Target, a bacterial protein containing a TrfB transcriptional repressor domain: MKKRLTERQFQEAIKGLDVGAQTLEIARGVLIDGKPQKEFATALGLSRGAISQAVNRVWAAHDERNLPAGYVRVSAILPEHRAFIVKKWAEDATKKRQHKK

Starting binder, a nanobody numbered sequentially along its chain: QVQLQESGGGLVQAGGSLRLSCAASGNTRSIYIMGWYRQAPGKEREFVASIFRSGTPNYADSVKGRFTISRDNAKNTVYLQMNSLKPEDTAVYYCAVLARRRDDPGSSVFYWGQGTQVTVSS

Computed backbone of the complex, before any changes:
Amino acid sequence: MKKRLTERQFQEAIKGLDVGAQTLEIARGVLIDGKPQKEFATALGLSRGAISQAVNRVWAAHDERNLPAGYVRVSAILPEHRAFIVKKWAEDATKKRQHKK
Amino acid sequence: QVQLQESGGGLVQAGGSLRLSCAASGNTRSIYIMGWYRQAPGKEREFVASIFRSGTPNYADSVKGRFTISRDNAKNTVYLQMNSLKPEDTAVYYCAVLARRRDDPGSSVFYWGQGTQVTVSS
């Protein structure tokens, strides 16, 4: 699944985001222009992981701004049985959103 | 569809400086990254520096603080100012550009120059 942004969405995602110019250029090339991430690894002398992380920092900022009303993103270290419950709750919430009338 | 011409290589003593130039011709509007790579005998080609059309530079760790990349978008030319040269900088330096494909804007292609020899003597 190919993640893409418009110029407007990109500018909104990066507003207030503390990232360097290199990250912004990589993310623009991939998310707006649709360039394969592999090409940036060669062009910049970076690992594929570093390229992926640069793209994901901008995408995550976009995703955060577009959370549905009443929803938040949480991150926690939990015992496995508790983590299973939290994952189930998250799955159920996602299914309810997809089936809204 | 893009042609590249490097210049500025040569022989220099350790601690010296050289300035490489690479002029692009042909479909230069499609170029969005220009850069320099080098290959020493018996070694793989390695990244040295590159620069986005915006002027944002990128450097290999081994050259940071010693090399400066710049570009002139009007002339479609990229420069590499190499200062404080060391014998380990000896290599063939290749100009390369990453350009948008005309028939598939979502993909890109590298064009490579012929290379210019840089030799740093101790």

The site comprised helical target residues, including Gln22, Glu25 and Glu39 to Leu44, and nearby loop residues such as Lys35. The binder's CDR1 and CDR2 packed around target Phe40, its framework lay against Thr42 to Gly45, and CDR3 reached Lys35, Glu39, Thr42 and Ala43. All structures and effects here came from prediction, and real binding may differ.

Each round mutated the reference, meaning the best design so far.

## Round 1: Asn58→Arg

Binder Asn58, in CDR2, hydrogen-bonded to target Gln22 and packed against Leu44. Mutation to Arg diminished predicted binding. No reliable pose emerged, perhaps because the long side chain lacked room.

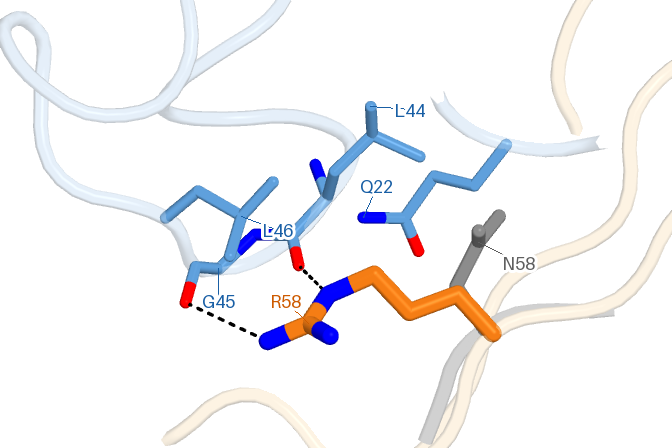
Asn58→Arg near target Gln22 and Leu44, with the old side chain gray, the new one orange and target residues blue. Dashes in these pictures mark polar contacts in a single prediction; a bond that most other predictions lack is treated as absent in the text.

## Round 2: Arg100→Ser

Binder Arg100, in CDR3, lay close to target Lys35, another positive residue. When Ser was modeled there, the complex was stabilized, and the mutant became the reference. Ser100 only grazed Lys35, so relief of charge repulsion was the likely benefit. Binder Leu98 and Ser108 now packed against target Glu39, although Ser108 lost a hydrogen bond to it.

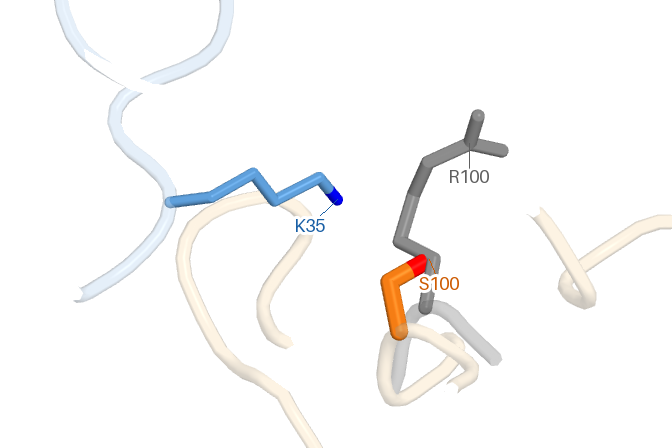
Arg100→Ser beside target Lys35.

## Round 3: Ile33→Met

Binder Ile33, in CDR1, rested on target Phe40 and Ala43. Carrying Met, the binder was greatly impaired in predicted binding, and its placement was uncertain. Both residues are hydrophobic, so this patch may have needed the particular shape of isoleucine.

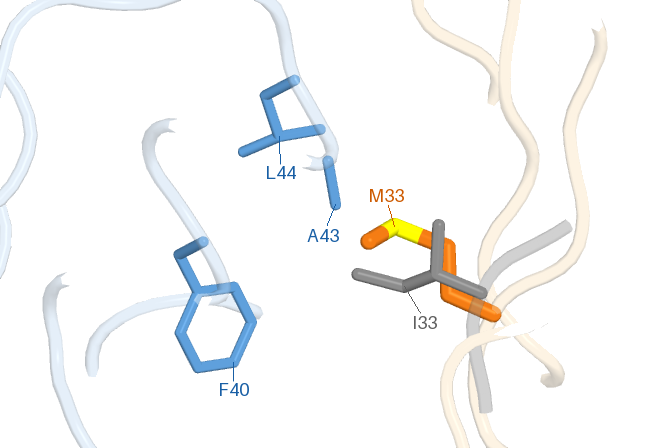
Ile33→Met with target Phe40, Ala43 and Leu44.

## Round 4: Ser108→Arg

Binder Ser108, in CDR3, packed against target Glu39. Mutation to Arg sharply diminished predicted binding and left no dependable pose. Arginine can pair with glutamate, but its bulk, or repulsion from nearby target Lys35, may have outweighed that attraction.

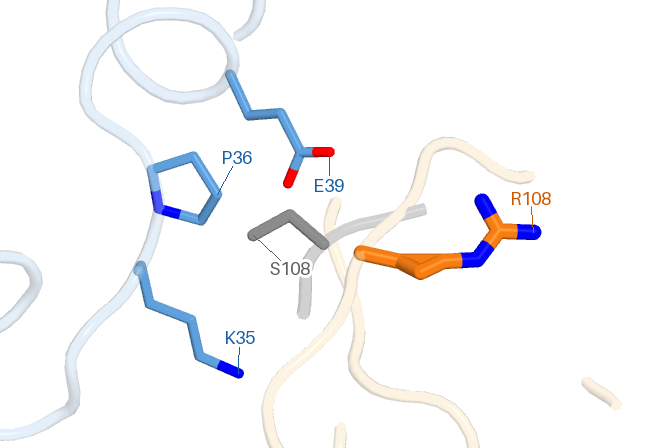
Ser108→Arg with target Lys35, Pro36 and Glu39.

## Round 5: Phe110→Asp

Binder Phe110, in CDR3, covered target Glu39, Thr42 and Ala43. When Asp was modeled, the complex was strongly destabilized and could not be placed with confidence. The mutation probably removed useful packing while bringing a negative charge toward Glu39.

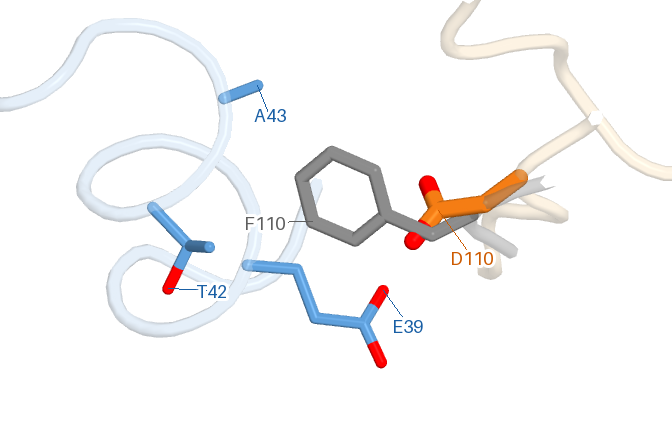
Phe110→Asp with target Glu39, Thr42 and Ala43.

## Round 6: Ser100→Ile/Ser108→Ala

Binder Ser100 brushed target Lys35, and Ser108 sat against Glu39. Carrying Ile and Ala at these positions, the binder was predicted to bind far more weakly, with no trustworthy pose. Losing hydroxyls beside charged residues may have hurt, but the two effects could not be separated.

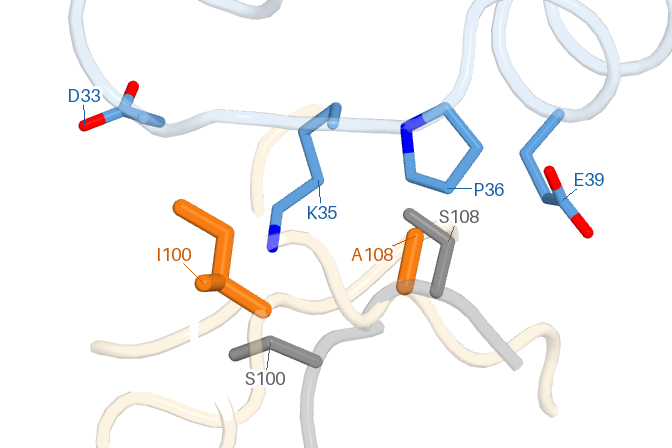
Ser100→Ile/Ser108→Ala with target Asp33, Lys35, Pro36 and Glu39.

## Round 7: Ser50→Phe

Binder Ser50, in CDR2, hydrogen-bonded to the backbone of target Ala43. Mutation to Phe greatly diminished predicted binding, and the pose was unresolved. A phenyl ring cannot make that bond and probably crowded a close approach to the helix.

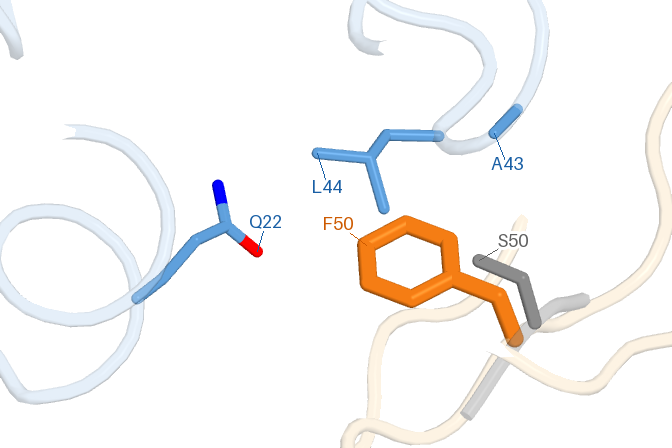
Ser50→Phe with target Gln22, Ala43 and Leu44.

## Round 8: Phe52→Trp

Binder Phe52, in CDR2, packed against target Glu25, Phe40 and Leu44. When Trp was modeled, the complex was stabilized, and this mutation joined Ser100 in the reference.

Trp52 kept those contacts, reached Ile26 and hydrogen-bonded to Gln22. The larger indole ring, with its NH donor, appeared to suit a hydrophobic patch with a polar rim. Binder Ile33 also gained contact with target Leu44, while framework Phe47 lost its packing on Ala43.

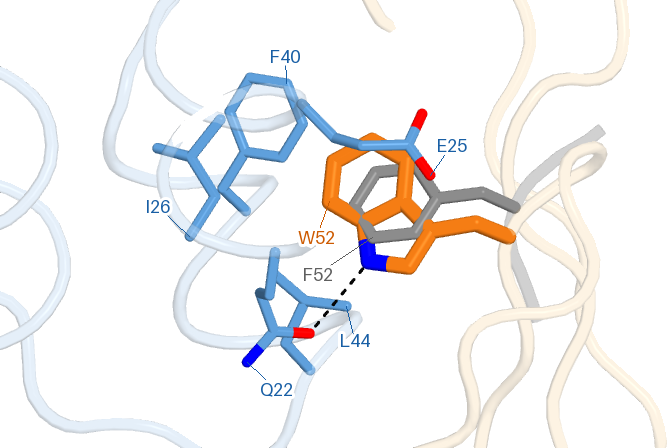
Phe52→Trp with target Gln22, Glu25, Ile26, Phe40 and Leu44.

## Round 9: Phe110→Gly

Binder Phe110 still lay across target Glu39, Thr42 and Ala43. Carrying Gly, the binder was severely impaired in predicted binding and had no well-defined pose. Since glycine adds no charge, loss of the ring was a plausible cause common to this round and round 5.

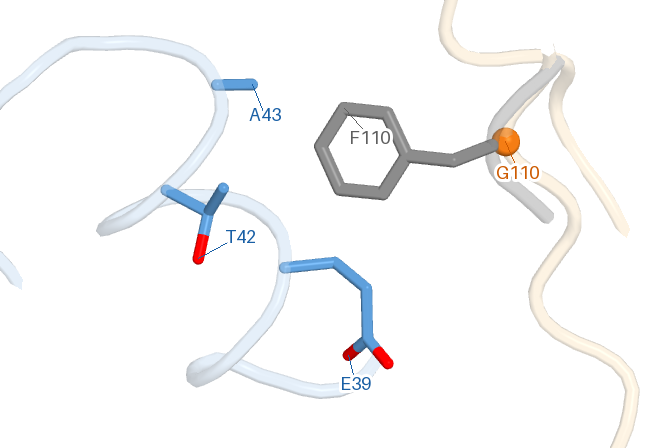
Phe110→Gly, overlaid on the earlier design's pose, with target Glu39, Thr42 and Ala43.

## Round 10: Ser50→Leu

The reference retained the hydrogen bond from binder Ser50 to the target Ala43 backbone. Mutation to Leu greatly diminished predicted binding, again without a credible pose. Like Phe, Leu was bulkier and lacked a hydroxyl, suggesting a need for a small polar residue.

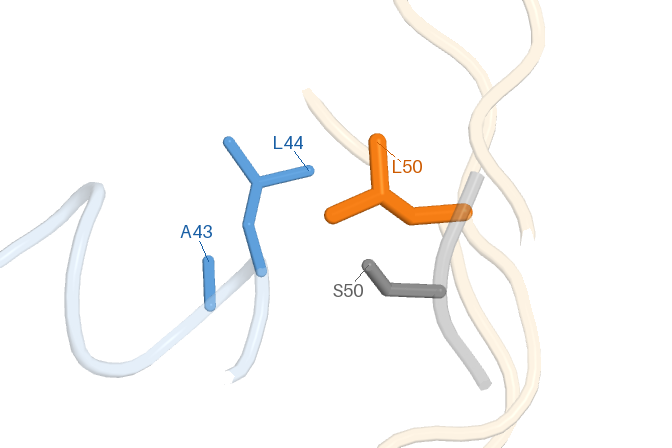
Ser50→Leu with target Ala43 and Leu44.

## Round 11: Ser54→Thr

Binder Ser54, in CDR2, hydrogen-bonded to target Glu25. When Thr was modeled, the complex was essentially unaffected, and the reference kept Ser. Thr54 made only glancing contact with Glu25, so that hydrogen bond seemed to contribute little.

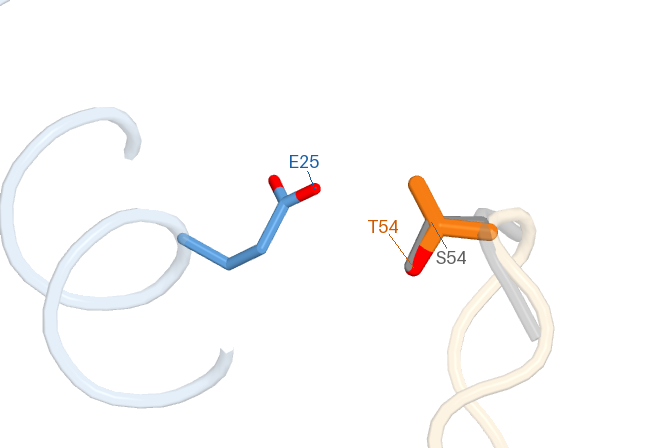
Ser54→Thr beside target Glu25.

## Round 12: Asn58→Phe

Binder Asn58 was hydrogen-bonded to target Gln22. Carrying Phe, the binder was greatly impaired in predicted binding, with no reliable placement. A neutral ring thus fared poorly, as charged Arg had, pointing toward size as the problem.

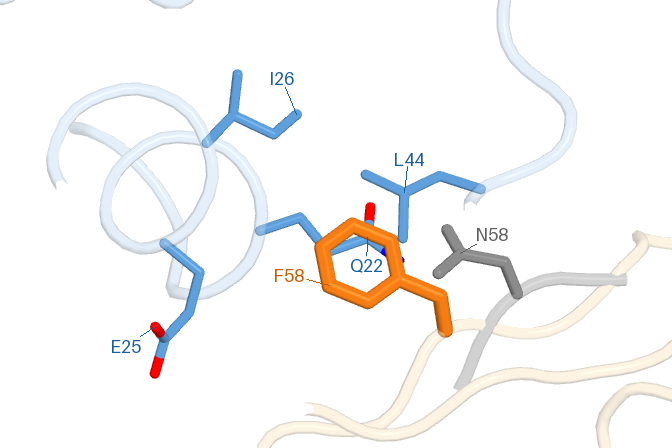
Asn58→Phe with target Gln22, Glu25, Ile26 and Leu44.

## Round 13: Asn58→Lys

Lys next replaced binder Asn58, the partner of target Gln22. Predicted binding was sharply diminished, and the pose was uncertain. Lysine can donate hydrogen bonds, but it was probably too long for this space.

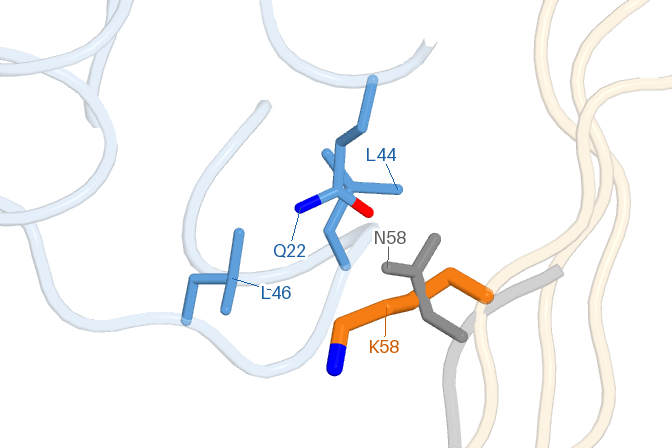
Asn58→Lys with target Gln22, Leu44 and Leu46.

## Round 14: Tyr32→Thr

Binder Tyr32, in CDR1, packed against target Lys35 and Phe40. When Thr was modeled, the complex was strongly destabilized. Thr32 scarcely reached Lys35 and no longer met Phe40, and binder Ser108 lost contact with target Pro36. The aromatic ring had probably bridged the lysine's hydrocarbon chain and Phe40, a span too wide for threonine.

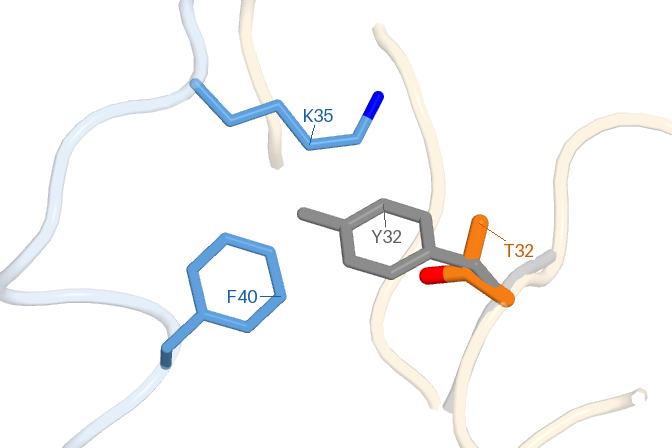
Tyr32→Thr with target Lys35 and Phe40.

## Round 15: Tyr32→Glu/Gly106→Leu

Binder Tyr32 lay against target Lys35 and Phe40, while Gly106, in CDR3, skimmed the loop from Asp33 to Pro36. Carrying Glu and Leu at these positions, the binder was greatly impaired in predicted binding.

Glu32 held no stable contact, despite the positive Lys35 nearby. Leu106 packed against target Gly34, and binder Asn58 gained packing on Gln22 and a backbone hydrogen bond to Leu44. However, binder Ser108 lost target Pro36, and Phe110 lost Glu39. Round 14 suggested that removing Tyr32 could account for the decline, leaving the effect of Leu106 unknown.

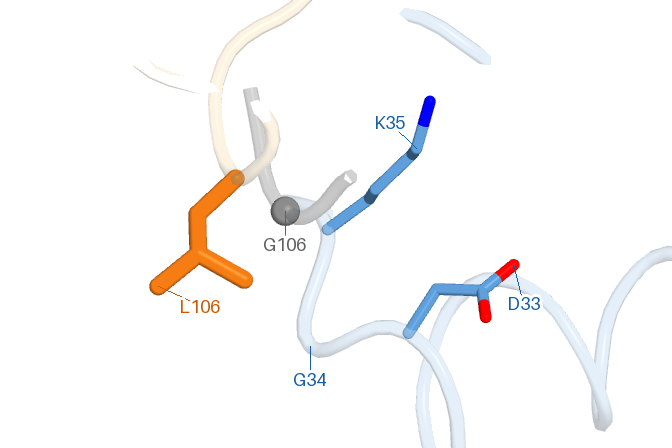
Gly106→Leu with target Asp33, Gly34 and Lys35.

## Round 16: Ser50→Arg/Ser54→Gly

Binder Ser50 and Ser54 hydrogen-bonded to the target Ala43 backbone and to Glu25, respectively. Mutation to Arg and Gly greatly diminished predicted binding, leaving no convincing pose. Crowding at position 50 would fit the earlier rounds, although Gly54 may also have contributed.

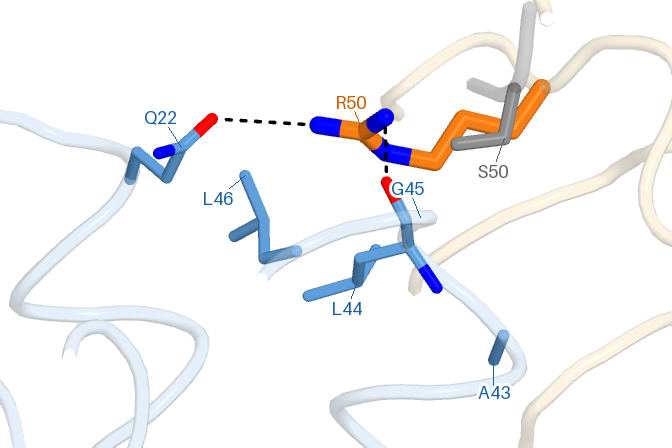
Ser50→Arg with target Gln22 and Ala43 to Leu46.

## Round 17: Ile33→Val/Asn58→Arg

Binder Ile33 packed against target Phe40, Ala43 and Leu44, and Asn58 bonded to Gln22. When Val and Arg were modeled together, the complex was strongly destabilized and its arrangement unclear. Arg58 had already been unfavorable alone, so the result said little about Val33.

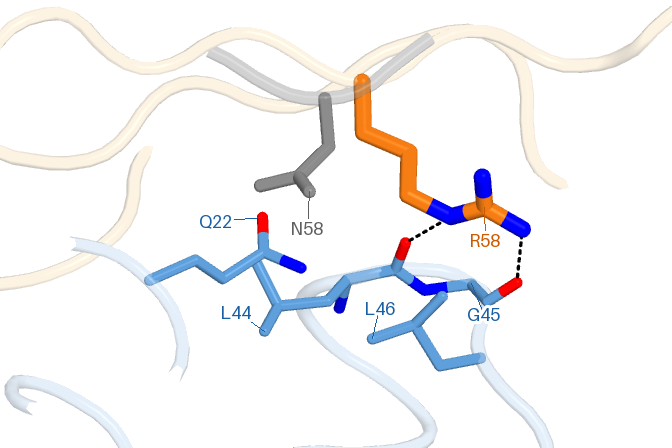
Asn58→Arg with target Gln22, Leu44, Gly45 and Leu46.

## Round 18: Asn58→Ser/Gly106→Tyr

Binder Asn58 hydrogen-bonded to target Gln22, and Gly106 lightly touched Asp33 to Pro36. Carrying Ser and Tyr at these positions, the binder was improved in predicted binding and became the reference.

Ser58 hydrogen-bonded to the target Leu44 backbone instead of Gln22, while Tyr106 packed against Asp33 and Gly34. Binder Thr56 gained packing on target Ala21 and Glu25, and Leu98 on Phe40. A smaller residue may have eased the fit at position 58 while the ring added surface against the loop, but neither mutation was tested alone.

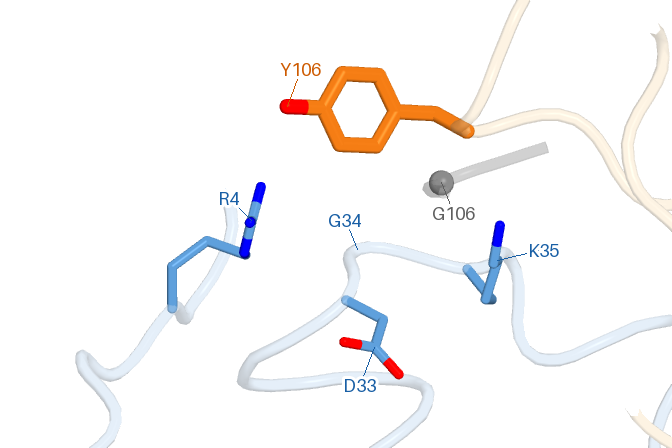
Gly106→Tyr with target Arg4, Asp33, Gly34 and Lys35.

## The resulting design

The best design carried Phe52→Trp/Asn58→Ser/Arg100→Ser/Gly106→Tyr. It was predicted to bind far better than the starting nanobody, with moderate confidence in the interface.

Its sequence: QVQLQESGGGLVQAGGSLRLSCAASGNTRSIYIMGWYRQAPGKEREFVASIWRSGTPSYADSVKGRFTISRDNAKNTVYLQMNSLKPEDTAVYYCAVLASRRDDPYSSVFYWGQGTQVTVSS

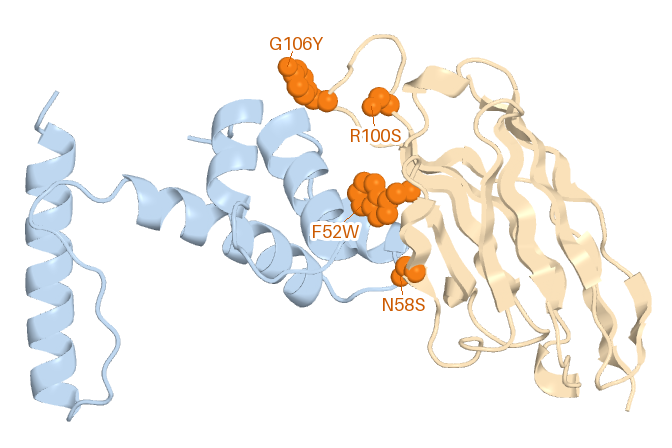
The whole final complex, with the target pale blue, the binder pale orange and side chains that differ from the start as orange spheres.

## What the predictions favored

The predictions favored close hydrophobic packing on target Phe40, Ala43 and Leu44, with binder Ile33 between aromatic neighbors. Tyr32 spanned target Lys35 and Phe40, Phe110 covered Glu39, Thr42 and Ala43, and Trp52 combined broad packing with a hydrogen bond to Gln22. Removing the ring at 32 or 110, or substituting Met at 33, was costly.

Small polar residues were preferred where the binder approached the target backbone: Ser50 at Ala43 and Ser58 at Leu44. Long or bulky side chains were disfavored at both positions, whereas position 54 accepted Ser or Thr.

Near target Lys35 and Glu39, the predictions favored small, neutral serines at binder positions 100 and 108 over arginine. Tyr106 against the target's Asp33 and Gly34 was supported only in combination with Ser58. Placing an opposite charge near a charged target residue did not improve predicted binding when tried, so the safer guide was to preserve the fit and avoid like charges.